# Substitutions in a minibinder against a Chloroflexota nucleotidyltransferase

Target, a nucleotidyltransferase from a Chloroflexota bacterium (possibly a single domain): MVESIDDRLNLARELLQVARDEFAKAEEAKGRAAVIGLRNACGKGWLAALEATNWYFLMQGVSESQLPENDRGRKYFAAQYMDRSMRRAYLEMRETFHIDGYYDASVDFDDMPRHFSELEEYIDAMEESGRNGSG

Starting binder, 69 residues: SMSAALLQSLLDRLMRFSKDDIEDFLDAYADDDDDDDAADEIFDRISDFLDFFFDTAQDLLEIFRRHNQ

This is the structural model for those sequences.
């Protein structure tokens, strides 16, 4: 059993910083190494979003054992526990970091600082909604 | 601090990240096995996952170590 639910949210923020650091290294690399580094940074960004999303579901009363394990399950839980703007934000994080970033490796380097800022805002929104909404 | 149970859960999720991706890819190629490019794409996808998995696992273990000093 998780000893502190906040550990998961803190981990989401640490993963965001790890993704930022990996992106910074990719900016200094050349050729394929830069593309691989960017792809991996996006994958870690997606993991950050997932941990923040799962933290939010825990705050809504979902048990650890019931947390969704795949994209279909997360979309189902998003429909149950998130309002429209939160669901849109979740889907935007998935599209940017999971689909365009990790799978397709097609995100522009120039866009990444904005994408990381949006991910930080997403994590902040999950925290705000989870703390206020569960209360 | 980060518990060992949370770390194990994250490593399991990281593993499932790749398993779902590989399963989807294999399903797409199950209907057409005349294409040598399919084998190369599967190998490339597995290679990408292994690179991502070990790179991320190292980061997670470092986070765990820092929070359990």
């Amino acid at each position: 059993m998780v000893e502190s639910i906040d550990d998961r949210l803190n981990l989401a923020r640490e993963l965001l910083q790890v993704a930022r650091d990996e992106f910074a290294k990719a900016e200094e690399a050349k050729g394929r190494a830069a593309v691989i580094g960017l792809r991996n940074a996006c994958g870690k960004g997606w993991l950050a979003a997932l941990e923040a999303t799962n933290w939010y579901f825990l705050m809504q009363g979902v048990s650890e054992s019931q947390l969704p394990e795949n994209d279909r399950g997360r979309k189902y839980f998003a429909a149950q526990y998130m309002d429209r703007s939160m669901r849109r934000a979740y889907l935007e994080m998935r599209e940017t970091f999971h689909i365009d970033g990790y799978y397709d490796a097609s995100v522009d380097f120039d866009d990444m600082p904005r994408h990381f800022s949006e991910l930080e805002e997403y994590i902040d929104a999950m925290e705000e909604s989870g703390r206020n909404g569960s209360g | 601090s980060m518990s060992a149970a949370l770390l194990q859960s994250l490593l399991d999720r990281l593993m499932r990240f790749s398993k779902d991706d590989i399963e989807d890819f294999l399903d797409a190629y199950a209907d057409d096995d005349d294409d040598d490019d399919a084998a190369d794409e599967i190998f490339d996808r597995i290679s990408d996952f292994l690179d991502f998995f070990f790179d991320t696992a190292q980061d997670l273990l470092e986070i765990f170590r820092r929070h359990n000093q």

The site was largely helical, and the binder met it with two helices. Helix 1 placed L10 against target L11 and F17 against target W46, H98 and Y102. Helix 2 placed F52 against target N40, G43 and Y102, and formed salt bridges with target R39, K44 and E14.

All structures were computed, and every reported effect reflects a model's rating of the interface, not a measurement. Each mutant was made from, and compared with, the best design so far, called the reference.

## 1. D21N

D21N left predicted binding about the same and was not kept. In helix 1, aspartate had rested against target Y103, while the similarly sized but neutral asparagine only grazed target H98, Y102 and Y103. The charge seemed to matter little at this stage.

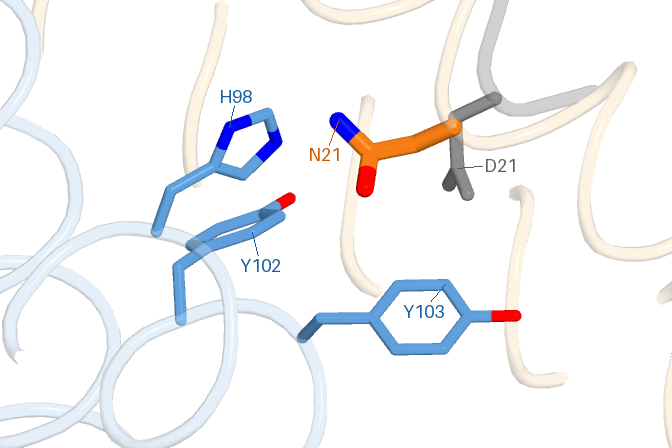
D21N near target H98, Y102 and Y103, with the old side chain gray, the new one orange and target residues blue. Throughout, dashed lines are the polar contacts of just the one model drawn; a bond that most other predictions lack is treated as absent in the text.

## 2. D55F

D55F was disfavored by the calculation and dropped. The helix 2 aspartate had formed a salt bridge with target K44, close to the like charge of target E22. The mutant could not be placed reliably, but a bulky ring may have been a poor match for this charged spot.

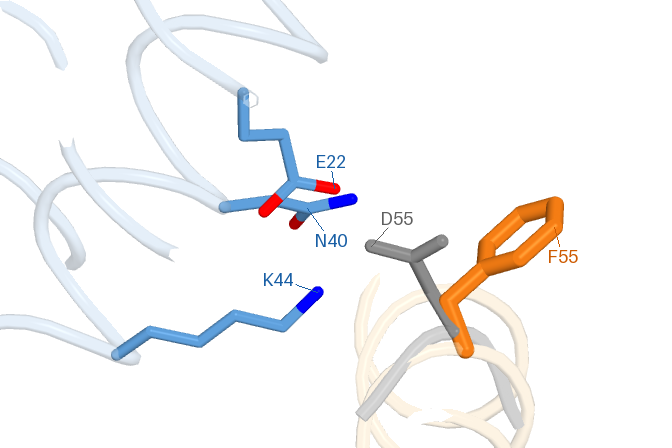
D55F with target E22, N40 and K44.

## 3. F49A

F49A was predicted to stabilize the complex and became the reference. The helix 2 phenylalanine had only brushed target Y102, and alanine was similarly peripheral. Elsewhere, the salt bridge with target R39 passed from binder D48 to D21, and binder F52 reached target K44. Removing the ring may have let its neighbors settle differently.

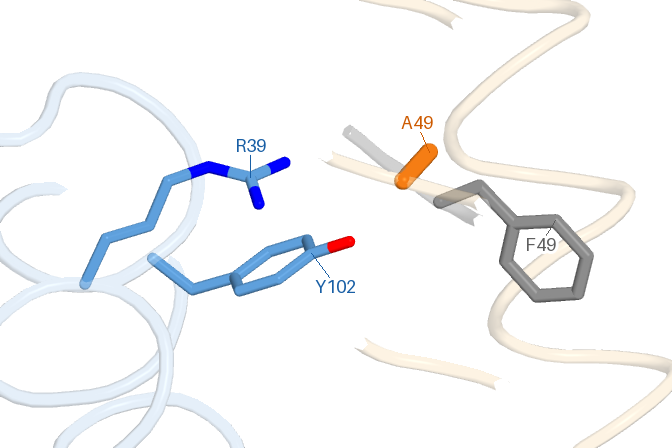
F49A beside target R39 and Y102.

## 4. R16L/D51E/F52V

With R16L/D51E/F52V, predicted binding was far weaker, and the mutant was discarded. Binder R16 had paired with target E69, D51 had hydrogen-bonded to target N40, and F52 had lain against target N40, G43, K44 and Y102. Shrinking that ring could have been costly, but no dependable pose emerged and the substitutions were not tested separately.

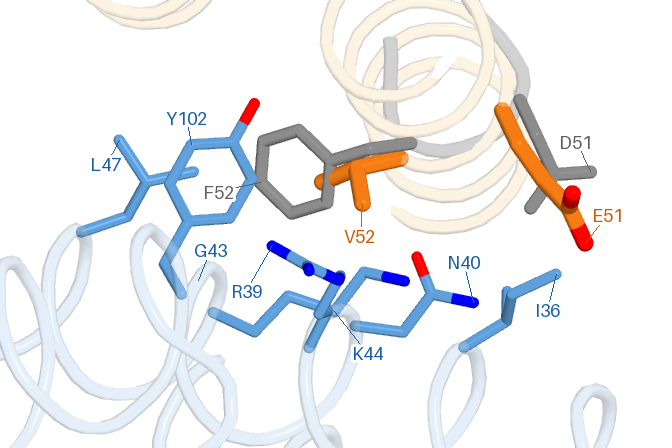
F52V and D51E among target residues including R39, N40, K44 and Y102.

## 5. D55S

D55S was superior by the score and was carried forward. Serine replaced the salt bridge to target K44 with a hydrogen bond and removed a negative charge near target E22. Given the phenylalanine result, losing the charge was evidently not enough: the position seemed to suit a small, polar side chain.

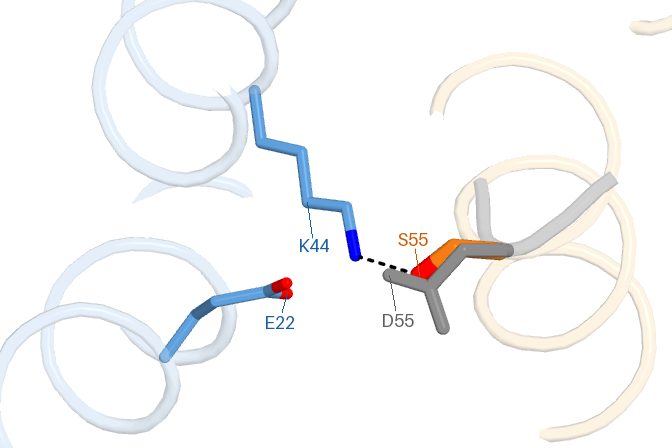
D55S with target E22 and K44.

## 6. L6F/D20N/D48I/D51N

The modelled interaction got stronger with L6F/D20N/D48I/D51N, which became the reference. In helix 1, F6 kept leucine's contact with target D7 but not R8, and N20 hydrogen-bonded to the backbone of target E69, where aspartate had no stable partner. In helix 2, I48 gave up a salt bridge with target R32 and lay against target R39 and Y102, while N51 preserved the hydrogen bond to target N40.

Shedding negative charge may have helped against this fairly acidic target, though no single substitution could be credited.

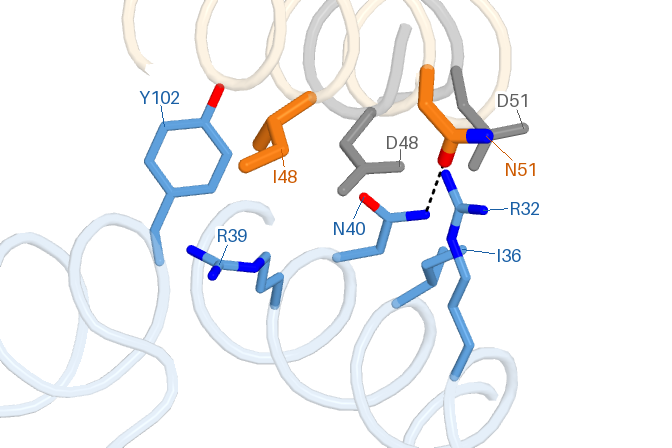
D48I and D51N with target R32, I36, R39, N40 and Y102.

## 7. L14F

L14F was predicted to destabilize the complex and was not adopted. The helix 1 leucine had scarcely reached target L47, whereas phenylalanine made real contact with it. That looked like useful hydrophobic packing, so the contacts did not explain the result.

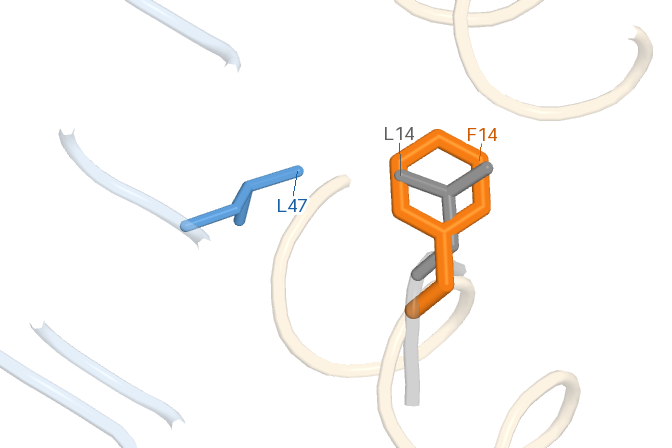
L14F next to target L47.

## 8. N51S

N51S was inferior by the score, so asparagine stayed. Its hydrogen bond to target N40 disappeared, and serine only skimmed target I36 and N40. Serine was probably too short to span a gap that both aspartate and asparagine had bridged.

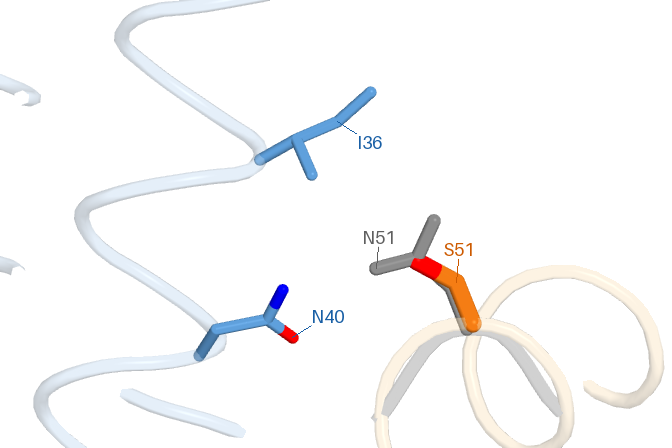
N51S near target I36 and N40.

## 9. L10I/R16Q/L60F

The calculation favored L10I/R16Q/L60F, making it the reference. I10 retained leucine's contact with target L11, and Q16 stayed against target E69 without arginine's salt bridge. In helix 2, L60 had been almost out of reach of target L11 and L15, but the larger F60 rested on L15. Better coverage of this hydrophobic patch was a plausible contributor, although it was never isolated.

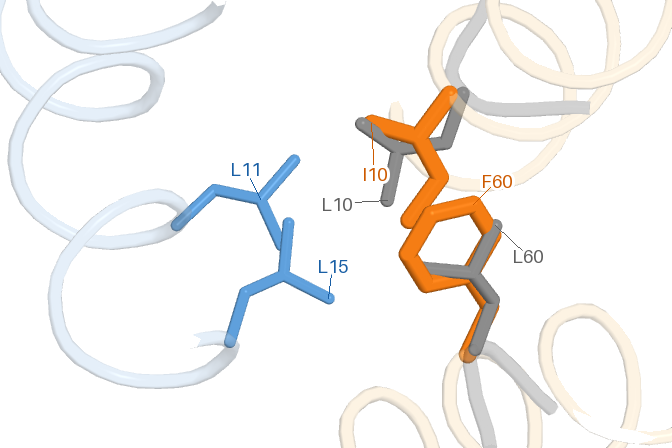
L60F and L10I with target L11 and L15.

## 10. K19A

Predicted binding was stronger with K19A, which was retained. Neither side chain at this helix 1 position made lasting contact with the target. Nearby, however, binder Q16 gained a hydrogen bond to target E69, and binder D24 met target N70 and D71. The benefit was presumably indirect, perhaps because alanine supports helical structure.

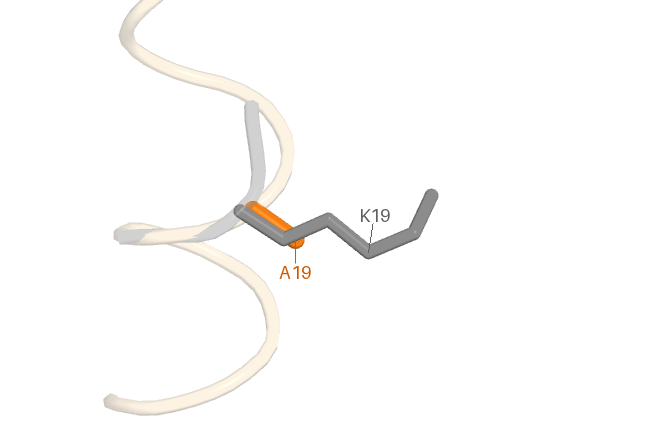
K19A, with no target residue close enough to draw.

## 11. L14G/F25D/R45N/D59E

L14G/F25D/R45N/D59E was strongly disfavored by the calculation and set aside. Binder F25 and R45 had both pressed against and hydrogen-bonded to target Y103, while D59 had touched target V18 and paired with target K44. Glycine at 14 may also have loosened helix 1. With several possible causes and no trustworthy pose, the loss could not be assigned to any one.

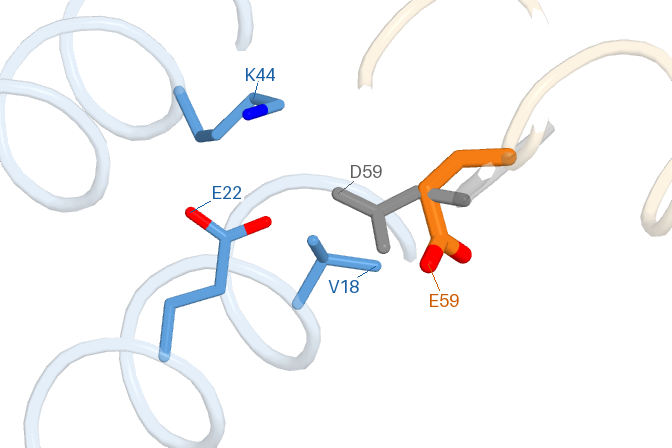
D59E with target V18, E22 and K44.

## 12. L14F

On the updated reference, L14F made the modelled interaction weaker and was again rejected. The ring reached target L47 as before, but binder Q16 lost its hydrogen bond to target E69, D21 its backbone hydrogen bond with target Y103, and D24 its contact with target N70. The extra bulk may have nudged helix 1 out of position.

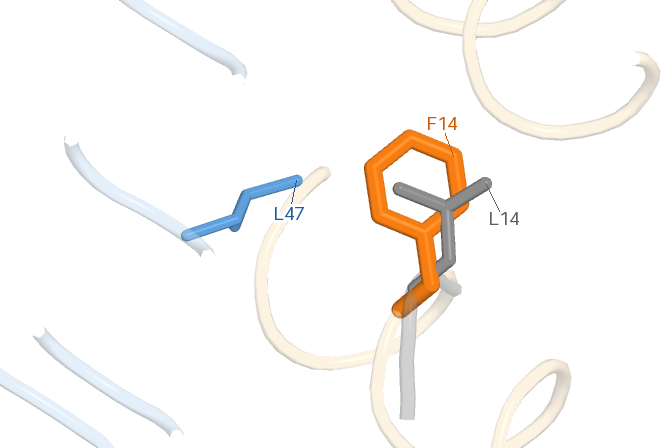
L14F alongside target L47.

## 13. D21M

D21M was far inferior by the score and was not kept. By now, the aspartate hydrogen-bonded to target H98 and Y103, whereas methionine merely leaned on target Y102. Binder S9 and R13 also lost their links to target E3. Since asparagine had been tolerated earlier, a short polar side chain may have mattered more than the charge.

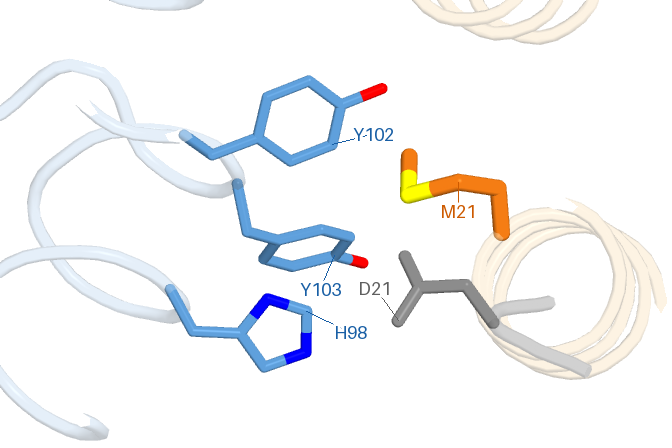
D21M with target H98, Y102 and Y103.

## 14. F6M/N51R/D59Q/I63L

F6M/N51R/D59Q/I63L was predicted to destabilize the complex greatly, leaving the reference unchanged. Binder F6 had contacted target E3 and D7, and I63 target E14. N51R put a long cation at the hydrogen bond to target N40, near target R39, and D59Q removed the charge that paired with target K44. Either could have hurt, but the pose was too uncertain to say.

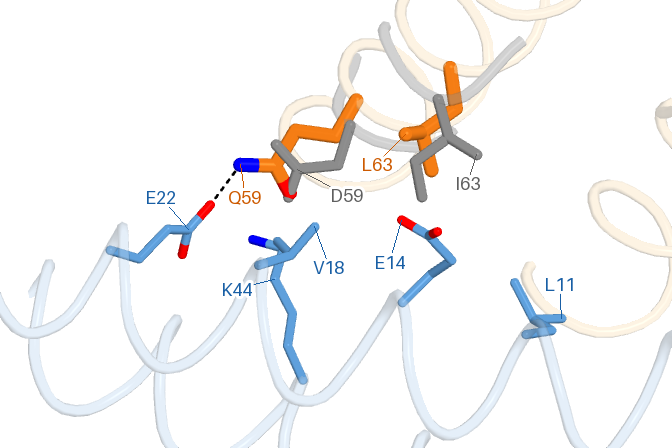
D59Q and I63L with target L11, E14, V18, E22 and K44.

## 15. E62A

E62A was essentially neutral in the calculation and was not adopted. Neither glutamate nor alanine at this helix 2 position engaged the target consistently, which fit the lack of effect.

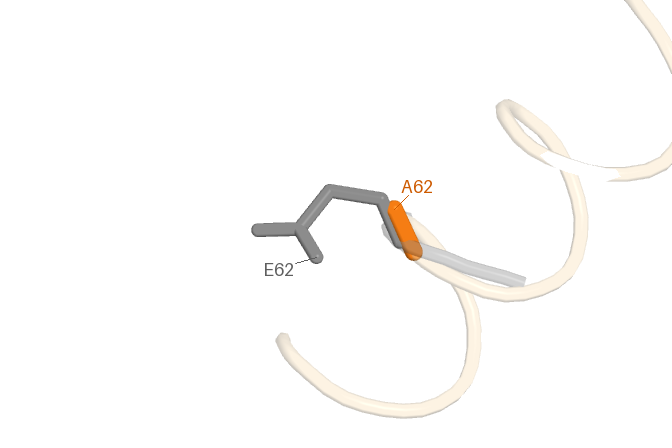
E62A, with no target residue near enough to show.

## 16. D24A

D24A gave weaker predicted binding, so aspartate remained. It had touched target N70, hydrogen-bonded to the backbone of target D71 and formed a salt bridge with target R74. Alanine kept none of these, and binder Q16 lost its hydrogen bond to target E69. Those interactions apparently outweighed any repulsion from target D71.

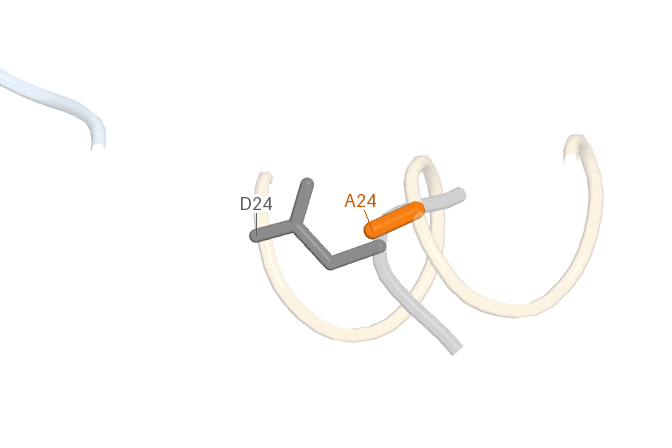
D24A with the old binder overlaid on the new pose, and no target residue close enough to draw.

## The best design and what the target wants

The best design was mutant 10, carrying L6F/L10I/R16Q/K19A/D20N/D48I/F49A/D51N/D55S/L60F. It was far superior to the start by the score, and its interface was predicted with confidence.

Final binder: SMSAAFLQSILDRLMQFSANDIEDFLDAYADDDDDDDAADEIFDRISIALNFFFSTAQDFLEIFRRHNQ

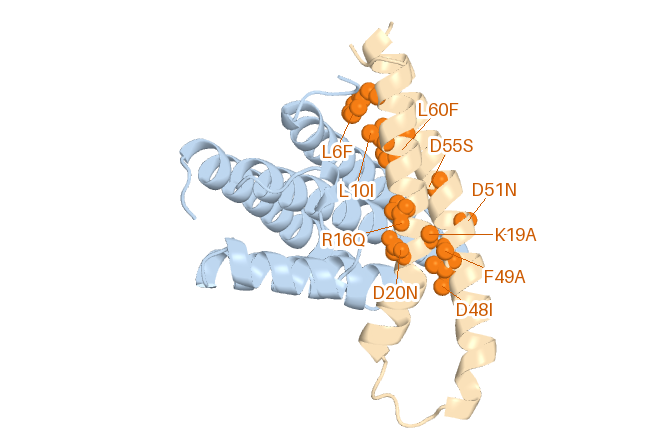
The final complex, with the target pale blue, the binder pale orange and side chains that differ from the start as orange spheres.

The predictions favored hydrophobic contacts surrounded by well-fitted polar ones. Binder F17 covered target W46, L47 and L50, F52 lay across target G43, L47 and Y102, and I10 and F60 covered the patch at target L11 and L15. Binder F25, Y29 and R45 gathered around target Y103, D59 paired with target K44, and R66 with target E14. None of these was changed alone, so their importance was inferred mainly from the structures.

Single substitutions gave firmer guidance. The calculation favored a short polar residue at binder 21 for target H98 and Y103, aspartate at 24 for target R74, asparagine over serine at 51 for target N40, and serine at 55 for target K44. It also preferred alanine at the peripheral positions 19 and 49. The changes to avoid, by these predictions, were phenylalanine at 14 or 55, methionine at 21, and shortening the hydrogen-bonding side chains at 24 and 51.